Designing an antibody Fv against a histidine kinase/HSP90-like ATPase domain-containing protein

Target, from the Telluria group: MKDRETDLIIQLASNLVNAIRKLEPQFESAFYRFFVEDYQLESCSSYTVPGDVFIVSALDQDEFFVSMNDICLELMQEMEKSPGLLLITVHKNFDYKIEFEYENMNKWNISLLDGGIGIPTE

Starting Fv, numbered sequentially along each chain: VH: QVQLQQSGAELAKPGASVNLSCKASGYTFLVYAMHWVKQRPGQGLEWIGYIVPQFGFTSYNQQFKDKATLTADKSSSTAYMQLSRLTYEDSSVYYCARAPLDYYDYYNYLDVWGTGTTVTVSS VL: DVLMTQIPLSLPVSLGDQASISCRSSQNLVFSSGINLLEWYLQKPGQSPKLLIYKASNRYSGVPDRFSGSGSGTDFTLKISRVEAEDLGVYYCFQSYDSPRTFGSGTKLEIK

The two are predicted to dock like this:
Amino acid sequence: MKDRETDLIIQLASNLVNAIRKLEPQFESAFYRFFVEDYQLESCSSYTVPGDVFIVSALDQDEFFVSMNDICLELMQEMEKSPGLLLITVHKNFDYKIEFEYENMNKWNISLLDGGIGIPTE
Amino acid sequence: QVQLQQSGAELAKPGASVNLSCKASGYTFLVYAMHWVKQRPGQGLEWIGYIVPQFGFTSYNQQFKDKATLTADKSSSTAYMQLSRLTYEDSSVYYCARAPLDYYDYYNYLDVWGTGTTVTVSS
Amino acid sequence: DVLMTQIPLSLPVSLGDQASISCRSSQNLVFSSGINLLEWYLQKPGQSPKLLIYKASNRYSGVPDRFSGSGSGTDFTLKISRVEAEDLGVYYCFQSYDSPRTFGSGTKLEIK
């Protein structure tokens, strides 16, 4: 993995944890889903606590989404992997994971609509 | 008042190691990265790398990968840099400097700098 | 590595003059979002560096408004509208776009 890709991933994981900790210091897991195709992007974020899930409000947390989308877009460009989908997962114990998907752009949907559970799904 | 207090001057022989410290106060240590910068006498600034104390993540300038080791102690809000296998080229002032990791500021700008530690490598 | 070239290396001025310092990078420093990862630092004699400008044009808190940054991509400028004695020292541009992060060679602002 290139040094620049590693720096961008560190920034993404750090921003996600820091933003979610301000909303809920006792969170268990937090997620950021980012999709880009042809100058269009979509993103969604959620976090869990024991027994519950919360969708991060894009209206209330707009600076968070702008920052994360900028870094995600830059990472996908550095990897030359656009269009594409990425998912960042962080946990309160500071474990993190980043995953990429280039075939199924419906993967990892984060929603409470239509029977959704608010965490990434296959 | 945000402060980064660096350890005192070091005199070492070639081949030795030194451990430099940078104690943070006046802010939340875990929501900032700590960078390290070298300045040779009368010369410019050279970026060494950073540590993210919250996660233990490190990133190094490849020129320093085998020279510098960055660590942090969360309980004392102190960052450390060990310089190994010292040569005369390592004689410099070394600064620590913090960078925000707040979700508003993902750009690693170095907003507060330490006082600097002079390392002199002499036989 | 991104090479950061500063011009001039030495800039003699009289107090009250305007000063202009150029920084050129060997690579584009702009994210696709349009944000330039370019900073300016001042190191006064005997002191640690201090942040002046981030994102090419944003003044850091407490920095006087006589300091302004401009530019995009590979060409950046720091201007001081009226030089004061406290402004003397060495100015460095710095890129945080690529790894390793790199400083310019410095511009010494000094009295004629």

All structures and effects on binding were predicted by a model, not measured.

Candidate 1 changed light phenylalanine 31 to tyrosine and light serine 33 to lysine. Phe31 had rested against target Glu74, and Ser33 had hydrogen-bonded to target Asp70. With these changes, the modeled complex seemed far more loosely bound. No reliable pose emerged to explain why, and the starting design remained the baseline.

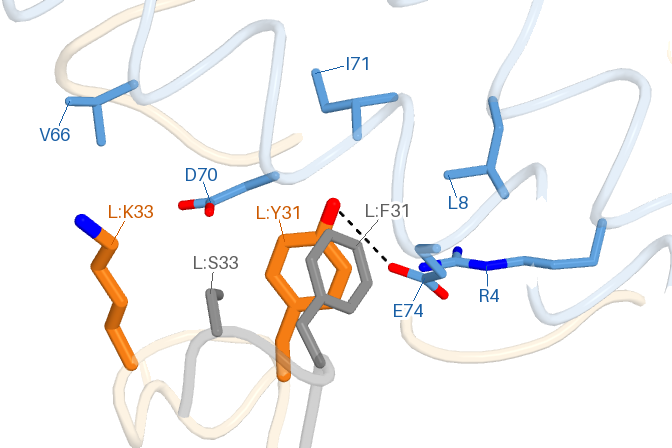
Light Phe31 to Tyr and Ser33 to Lys near target Asp70 and Glu74, with old side chains gray, new ones orange and target residues blue. In every panel, a dashed line is a polar contact in that particular model; the text follows the consensus of the predictions, so the two can differ.

Candidate 2 changed heavy tyrosine 104 to glutamate, heavy leucine 110 to phenylalanine and light isoleucine 35 to lysine. Tyr104 had packed against target Glu63, Leu110 had no lasting contact, and Ile35 had grazed target Asp70. The trio produced tighter predicted binding and became the baseline. Glu104 sat near Glu63, normally an unfavorable pairing, and Phe110 made no steady contact. Lys35 only brushed Asp70, but its opposite charge may have helped, as may a new hydrogen bond from heavy Tyr107 to that residue.

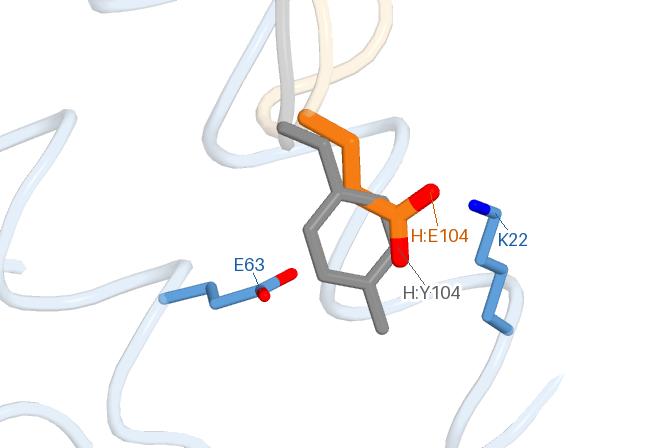
Heavy Tyr104 to Glu, with target Lys22 and Glu63.

Candidate 3 changed heavy serine 59, which had hydrogen-bonded to target Asp7, to valine. This appeared to leave modeled binding about the same, and was not kept. Valine, lacking a hydroxyl, lost the bond and merely skimmed target Thr6 and Ile10, suggesting that this bond was dispensable.

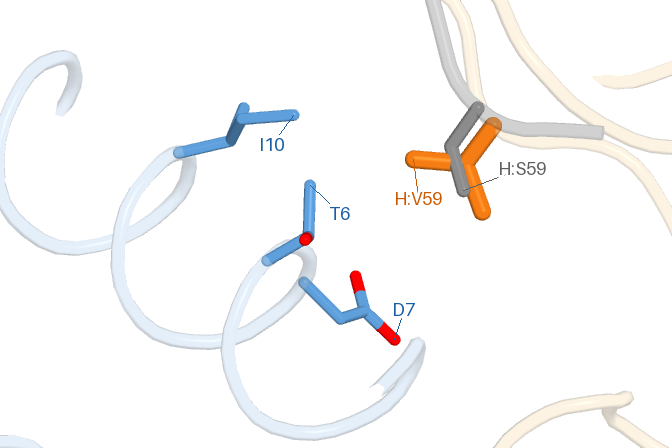
Heavy Ser59 to Val, with target Thr6, Asp7 and Ile10.

Candidate 4 changed heavy glutamine 54 to glycine. The glutamine had hydrogen-bonded to target Arg21 and leaned on target Phe94. The predicted outcome against the baseline was a gain, and the change was carried forward. Glycine hardly reached Phe94, but heavy Leu30 now packed there, and heavy Phe55 met target Tyr96. Removing the side chain probably let these neighbors settle onto the aromatic patch.

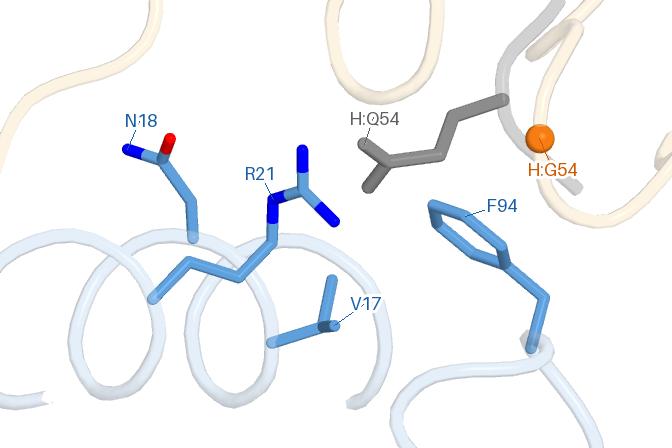
Heavy Gln54 to Gly, with target Arg21 and Phe94.

Candidate 5 changed light phenylalanine 31 to isoleucine, light serine 33 to arginine and light tyrosine 97 to lysine. Phe31 and Ser33 had touched target Glu74 and Asp70 respectively, while Tyr97 had hydrogen-bonded to target Arg4 and Glu74. The predicted complex seemed much looser, so the baseline stood. Arg33 formed a salt bridge with Asp70, but Ile31 lost contact and Lys97 scarcely met Arg4. Losing both aromatic rings may have outweighed the new charge pair.

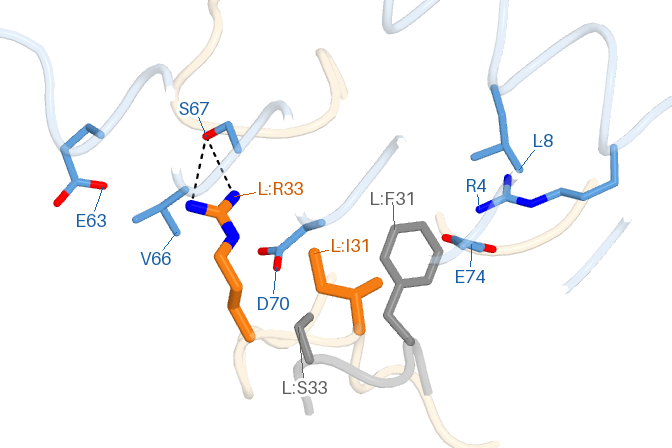
Light Ser33 to Arg and Phe31 to Ile, with target Val66, Asp70 and Glu74.

Candidate 6 changed heavy threonine 28 to glycine and light aspartate 98 to proline. These had lightly touched target Arg21 and Arg4 respectively. The pair produced far weaker predicted binding and was dropped. Gly28 made no steady contact, while Pro98 gained a backbone hydrogen bond to Arg4 and packed against target Asp7. However, light Tyr97 lost its backbone bond to Arg4, and light Lys35 lost a salt bridge it had by then formed with target Asp70. Removing an acid near Arg4 may have unsettled the light chain.

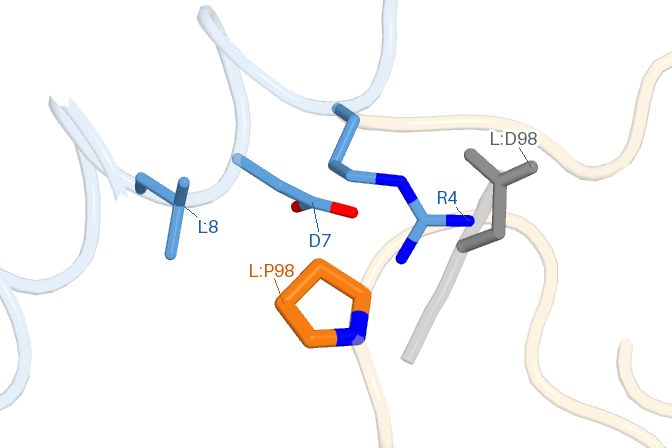
Light Asp98 to Pro, with target Arg4 and Asp7.

Candidate 7 changed heavy phenylalanine 55 to tryptophan and heavy tyrosine 103 to phenylalanine. Phe55 had nestled among target Ala13, Ser14, Val17, Val90, Phe94 and Tyr96, and Tyr103 against target Ala19, Glu63 and Phe64. The changes appeared to impair modeled binding and were discarded. Both new rings kept these contacts, and Trp55 added a hydrogen bond to Ser14. Light Ser33 slipped off target Asp70, but the contacts offered no clear explanation.

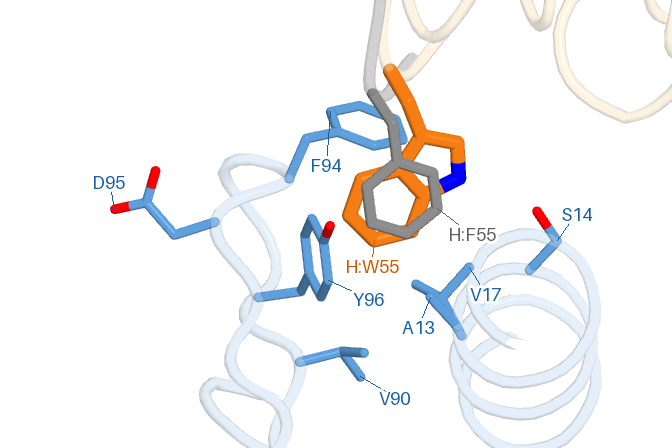
Heavy Phe55 to Trp, with target Ser14, Val17, Phe94 and Tyr96.

Candidate 8 changed heavy glycine 54 to glutamine, heavy proline 100 to isoleucine and light lysine 35 to isoleucine. Gly54 had grazed target Phe94, Pro100 had no stable contact, and Lys35 had paired with target Asp70. The predicted outcome was a large loss, leaving the baseline in place. Gln54 regained its bond to target Arg21, but heavy Leu30 left Phe94 and the Asp70 salt bridge vanished. Both losses plausibly mattered, and Ile100, though also out of contact, could have altered its loop.

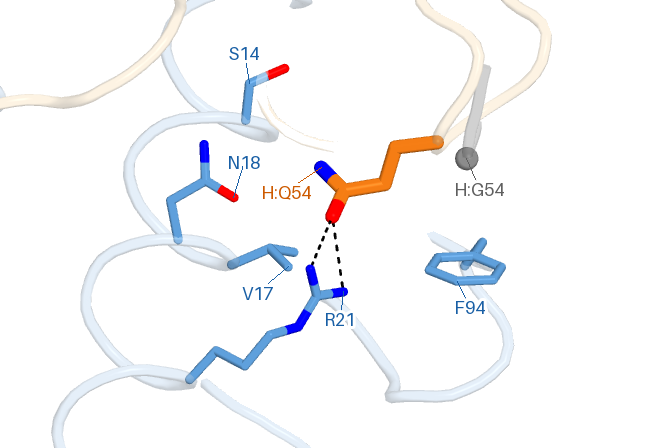
Heavy Gly54 to Gln, with target Arg21 and Phe94.

Candidate 9 changed heavy leucine 101 to phenylalanine and heavy phenylalanine 110 to aspartate. Leu101 had skimmed target Ser14, Asn15 and Asn18, while Phe110 had no steady partner. The modeled complex seemed about as tightly bound, and the baseline was retained. Phe101 packed against target Gln11 and Ser14, perhaps offsetting weakened heavy-chain contacts with target Asp7 and Asp70. Asp110 stayed off the interface.

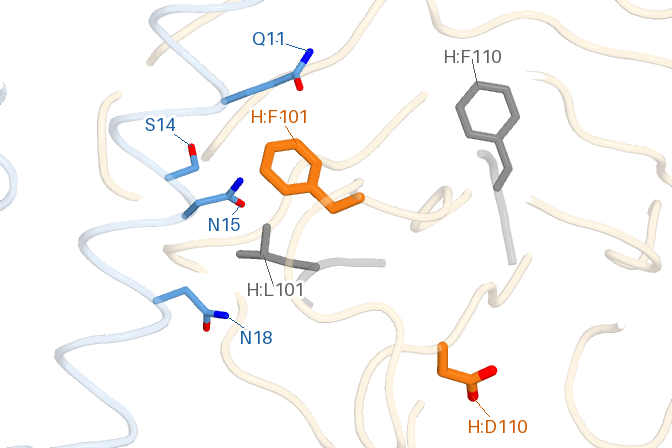
Heavy Leu101 to Phe and Phe110 to Asp, with target Gln11 and Ser14.

Candidate 10 changed heavy valine 31 to lysine and heavy phenylalanine 55 to isoleucine. Val31 had touched target Asn18 and Phe94, and Phe55 had covered the patch around target Val17 and Phe94. The result was much weaker predicted binding, and neither change was kept. No dependable pose was found, but adding a charge and removing a ring probably suited this largely nonpolar surface poorly.

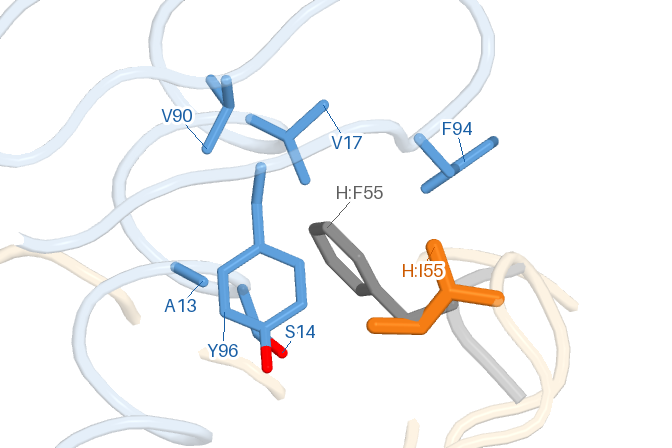
Heavy Phe55 to Ile, laid onto the earlier pose, with target Val17, Phe94 and Tyr96.

Candidate 11 changed heavy glycine 54 to glutamine, heavy phenylalanine 110 to leucine and light lysine 35 to threonine. Gly54 had brushed target Phe94, Phe110 had no regular contact, and Lys35 had bridged to target Asp70. This appeared to impair modeled binding severely, so the baseline held. The pose was too uncertain to interpret, though the result echoed candidate 8, which also replaced Gly54 and Lys35.

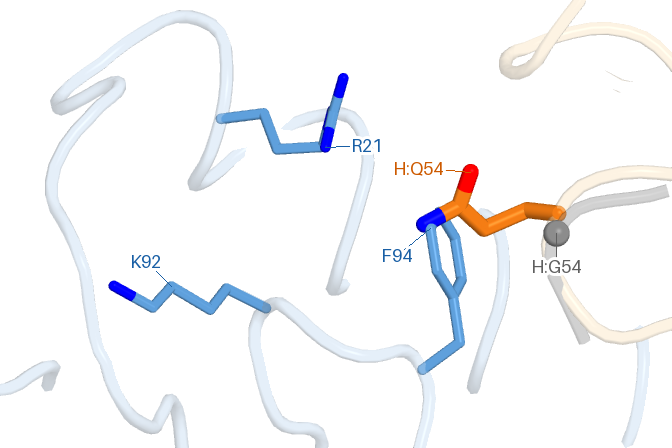
Heavy Gly54 to Gln, laid onto the earlier pose, with target Arg21, Lys92 and Phe94.

Candidate 12 changed light phenylalanine 31 to tryptophan and light serine 33 to asparagine. They had lain against target Glu74 and Asp70 respectively. The predicted outcome was a large loss, and the pair was set aside. Trp31 reached target Arg4 and hydrogen-bonded to Glu74, but Asn33 lost contact, light Ser32 released target Gln77, and light Lys35 released Asp70. The larger side chains may have displaced this loop.

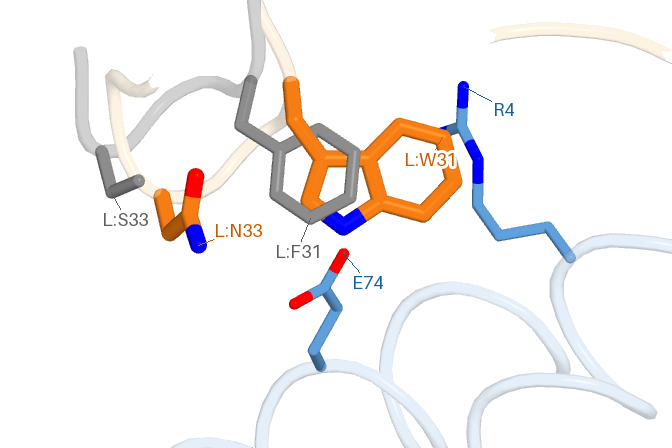
Light Phe31 to Trp and Ser33 to Asn, with the old binder laid onto the new pose beside target Arg4 and Glu74.

Candidate 13 changed heavy threonine 28 to glutamate, heavy valine 31 to threonine and heavy tyrosine 106 to isoleucine. Thr28 had grazed target Arg21, and Val31 had touched target Asn18 and Phe94. Tyr106 had packed against target Gln11, Ser67 and Ile71 and hydrogen-bonded to target Asp70. The modeled complex seemed roughly as tight, and the baseline stayed. Glu28 formed a salt bridge with Arg21, Thr31 met Arg21 and Phe94, and Ile106 touched Asp70 and Ile71. Either the effects canceled or none mattered much.

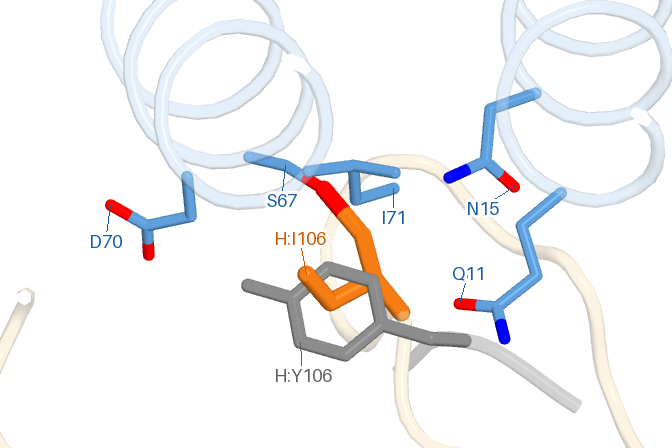
Heavy Tyr106 to Ile, with target Gln11, Ser67, Asp70 and Ile71.

Candidate 14 changed light aspartate 98, at the fringe of target Arg4, to arginine. This produced far weaker predicted binding and was rejected. Arg98 formed a salt bridge with target Glu78 but pressed a positive charge against Arg4. Since proline here had also accompanied a large loss, the aspartate's negative charge may have been useful despite its faint contact.

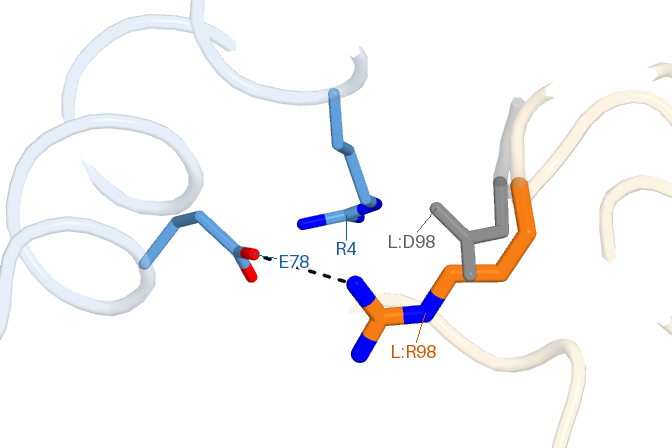
Light Asp98 to Arg, with target Arg4 and Glu78.

Candidate 15 changed heavy phenylalanine 29 to aspartate and heavy tyrosine 106 to aspartate. Phe29 had no steady contact, whereas Tyr106 had touched target Gln11, Ser67, Asp70 and Ile71. The pair appeared to enhance modeled binding and became the baseline. Asp106 made no lasting contact, while the backbone of Asp29 hydrogen-bonded to target Arg21. Heavy Leu30 moved from target Phe94 to Asn18, and heavy Val31 reached target Ser14. This reseating of CDR-H1 may have outweighed the lost tyrosine contacts.

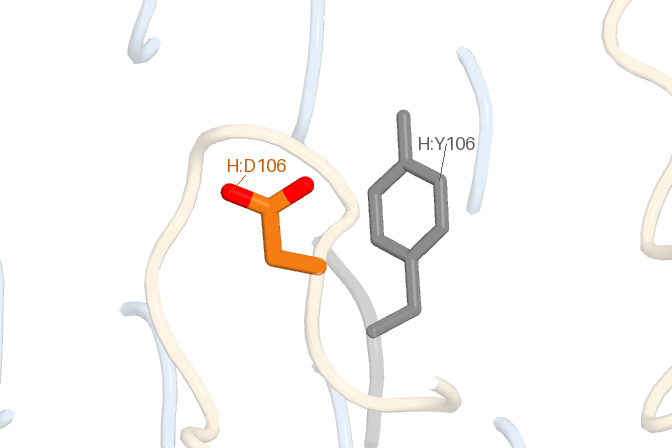
Heavy Tyr106 to Asp, with the old binder laid onto the new pose and no target residue near enough to draw.

Candidate 15 was the best overall, with a confidently modeled interface and far better predicted binding than the start. It carried heavy Asp29, Gly54, Glu104, Asp106 and Phe110, and light Lys35.

Final sequence: VH: QVQLQQSGAELAKPGASVNLSCKASGYTDLVYAMHWVKQRPGQGLEWIGYIVPGFGFTSYNQQFKDKATLTADKSSSTAYMQLSRLTYEDSSVYYCARAPLDYEDDYNYFDVWGTGTTVTVSS VL: DVLMTQIPLSLPVSLGDQASISCRSSQNLVFSSGKNLLEWYLQKPGQSPKLLIYKASNRYSGVPDRFSGSGSGTDFTLKISRVEAEDLGVYYCFQSYDSPRTFGSGTKLEIK

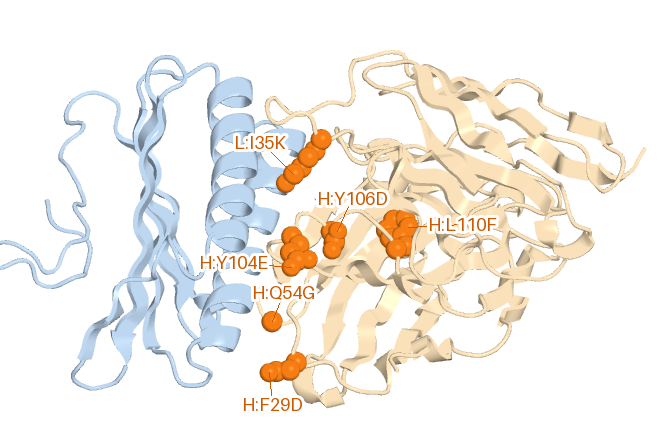
The final complex, with the target pale blue, the binder pale orange and side chains differing from the start as orange spheres.

The predictions favored nonpolar cover for the target patch around Ala13, Val17, Phe94 and Tyr96, supplied by heavy Phe55 and Phe57 with help from Val31. Glycine at heavy 54, the only improvement tested alone, apparently gave them room. Heavy Tyr103 covered target Ala19 and Phe64.

Charged target residues took complementary partners: light Lys35 for Asp70, light Arg101 for Asp7 and heavy Asp102 for Lys22. Aromatic light Phe31 and Tyr97 met target Glu74, with Tyr97 also holding target Arg4 near acidic light Asp98. Heavy 59, 106 and 110 seemed more tolerant.

The predictions argued against a positive charge beside target Arg4, against glutamine at heavy 54, and against replacing heavy Phe55, light Lys35 or the light Phe31 and Ser33 pair, although these three replacements were only tested in combinations. An added hydrogen bond or salt bridge often failed to improve predicted binding when neighboring contacts were lost.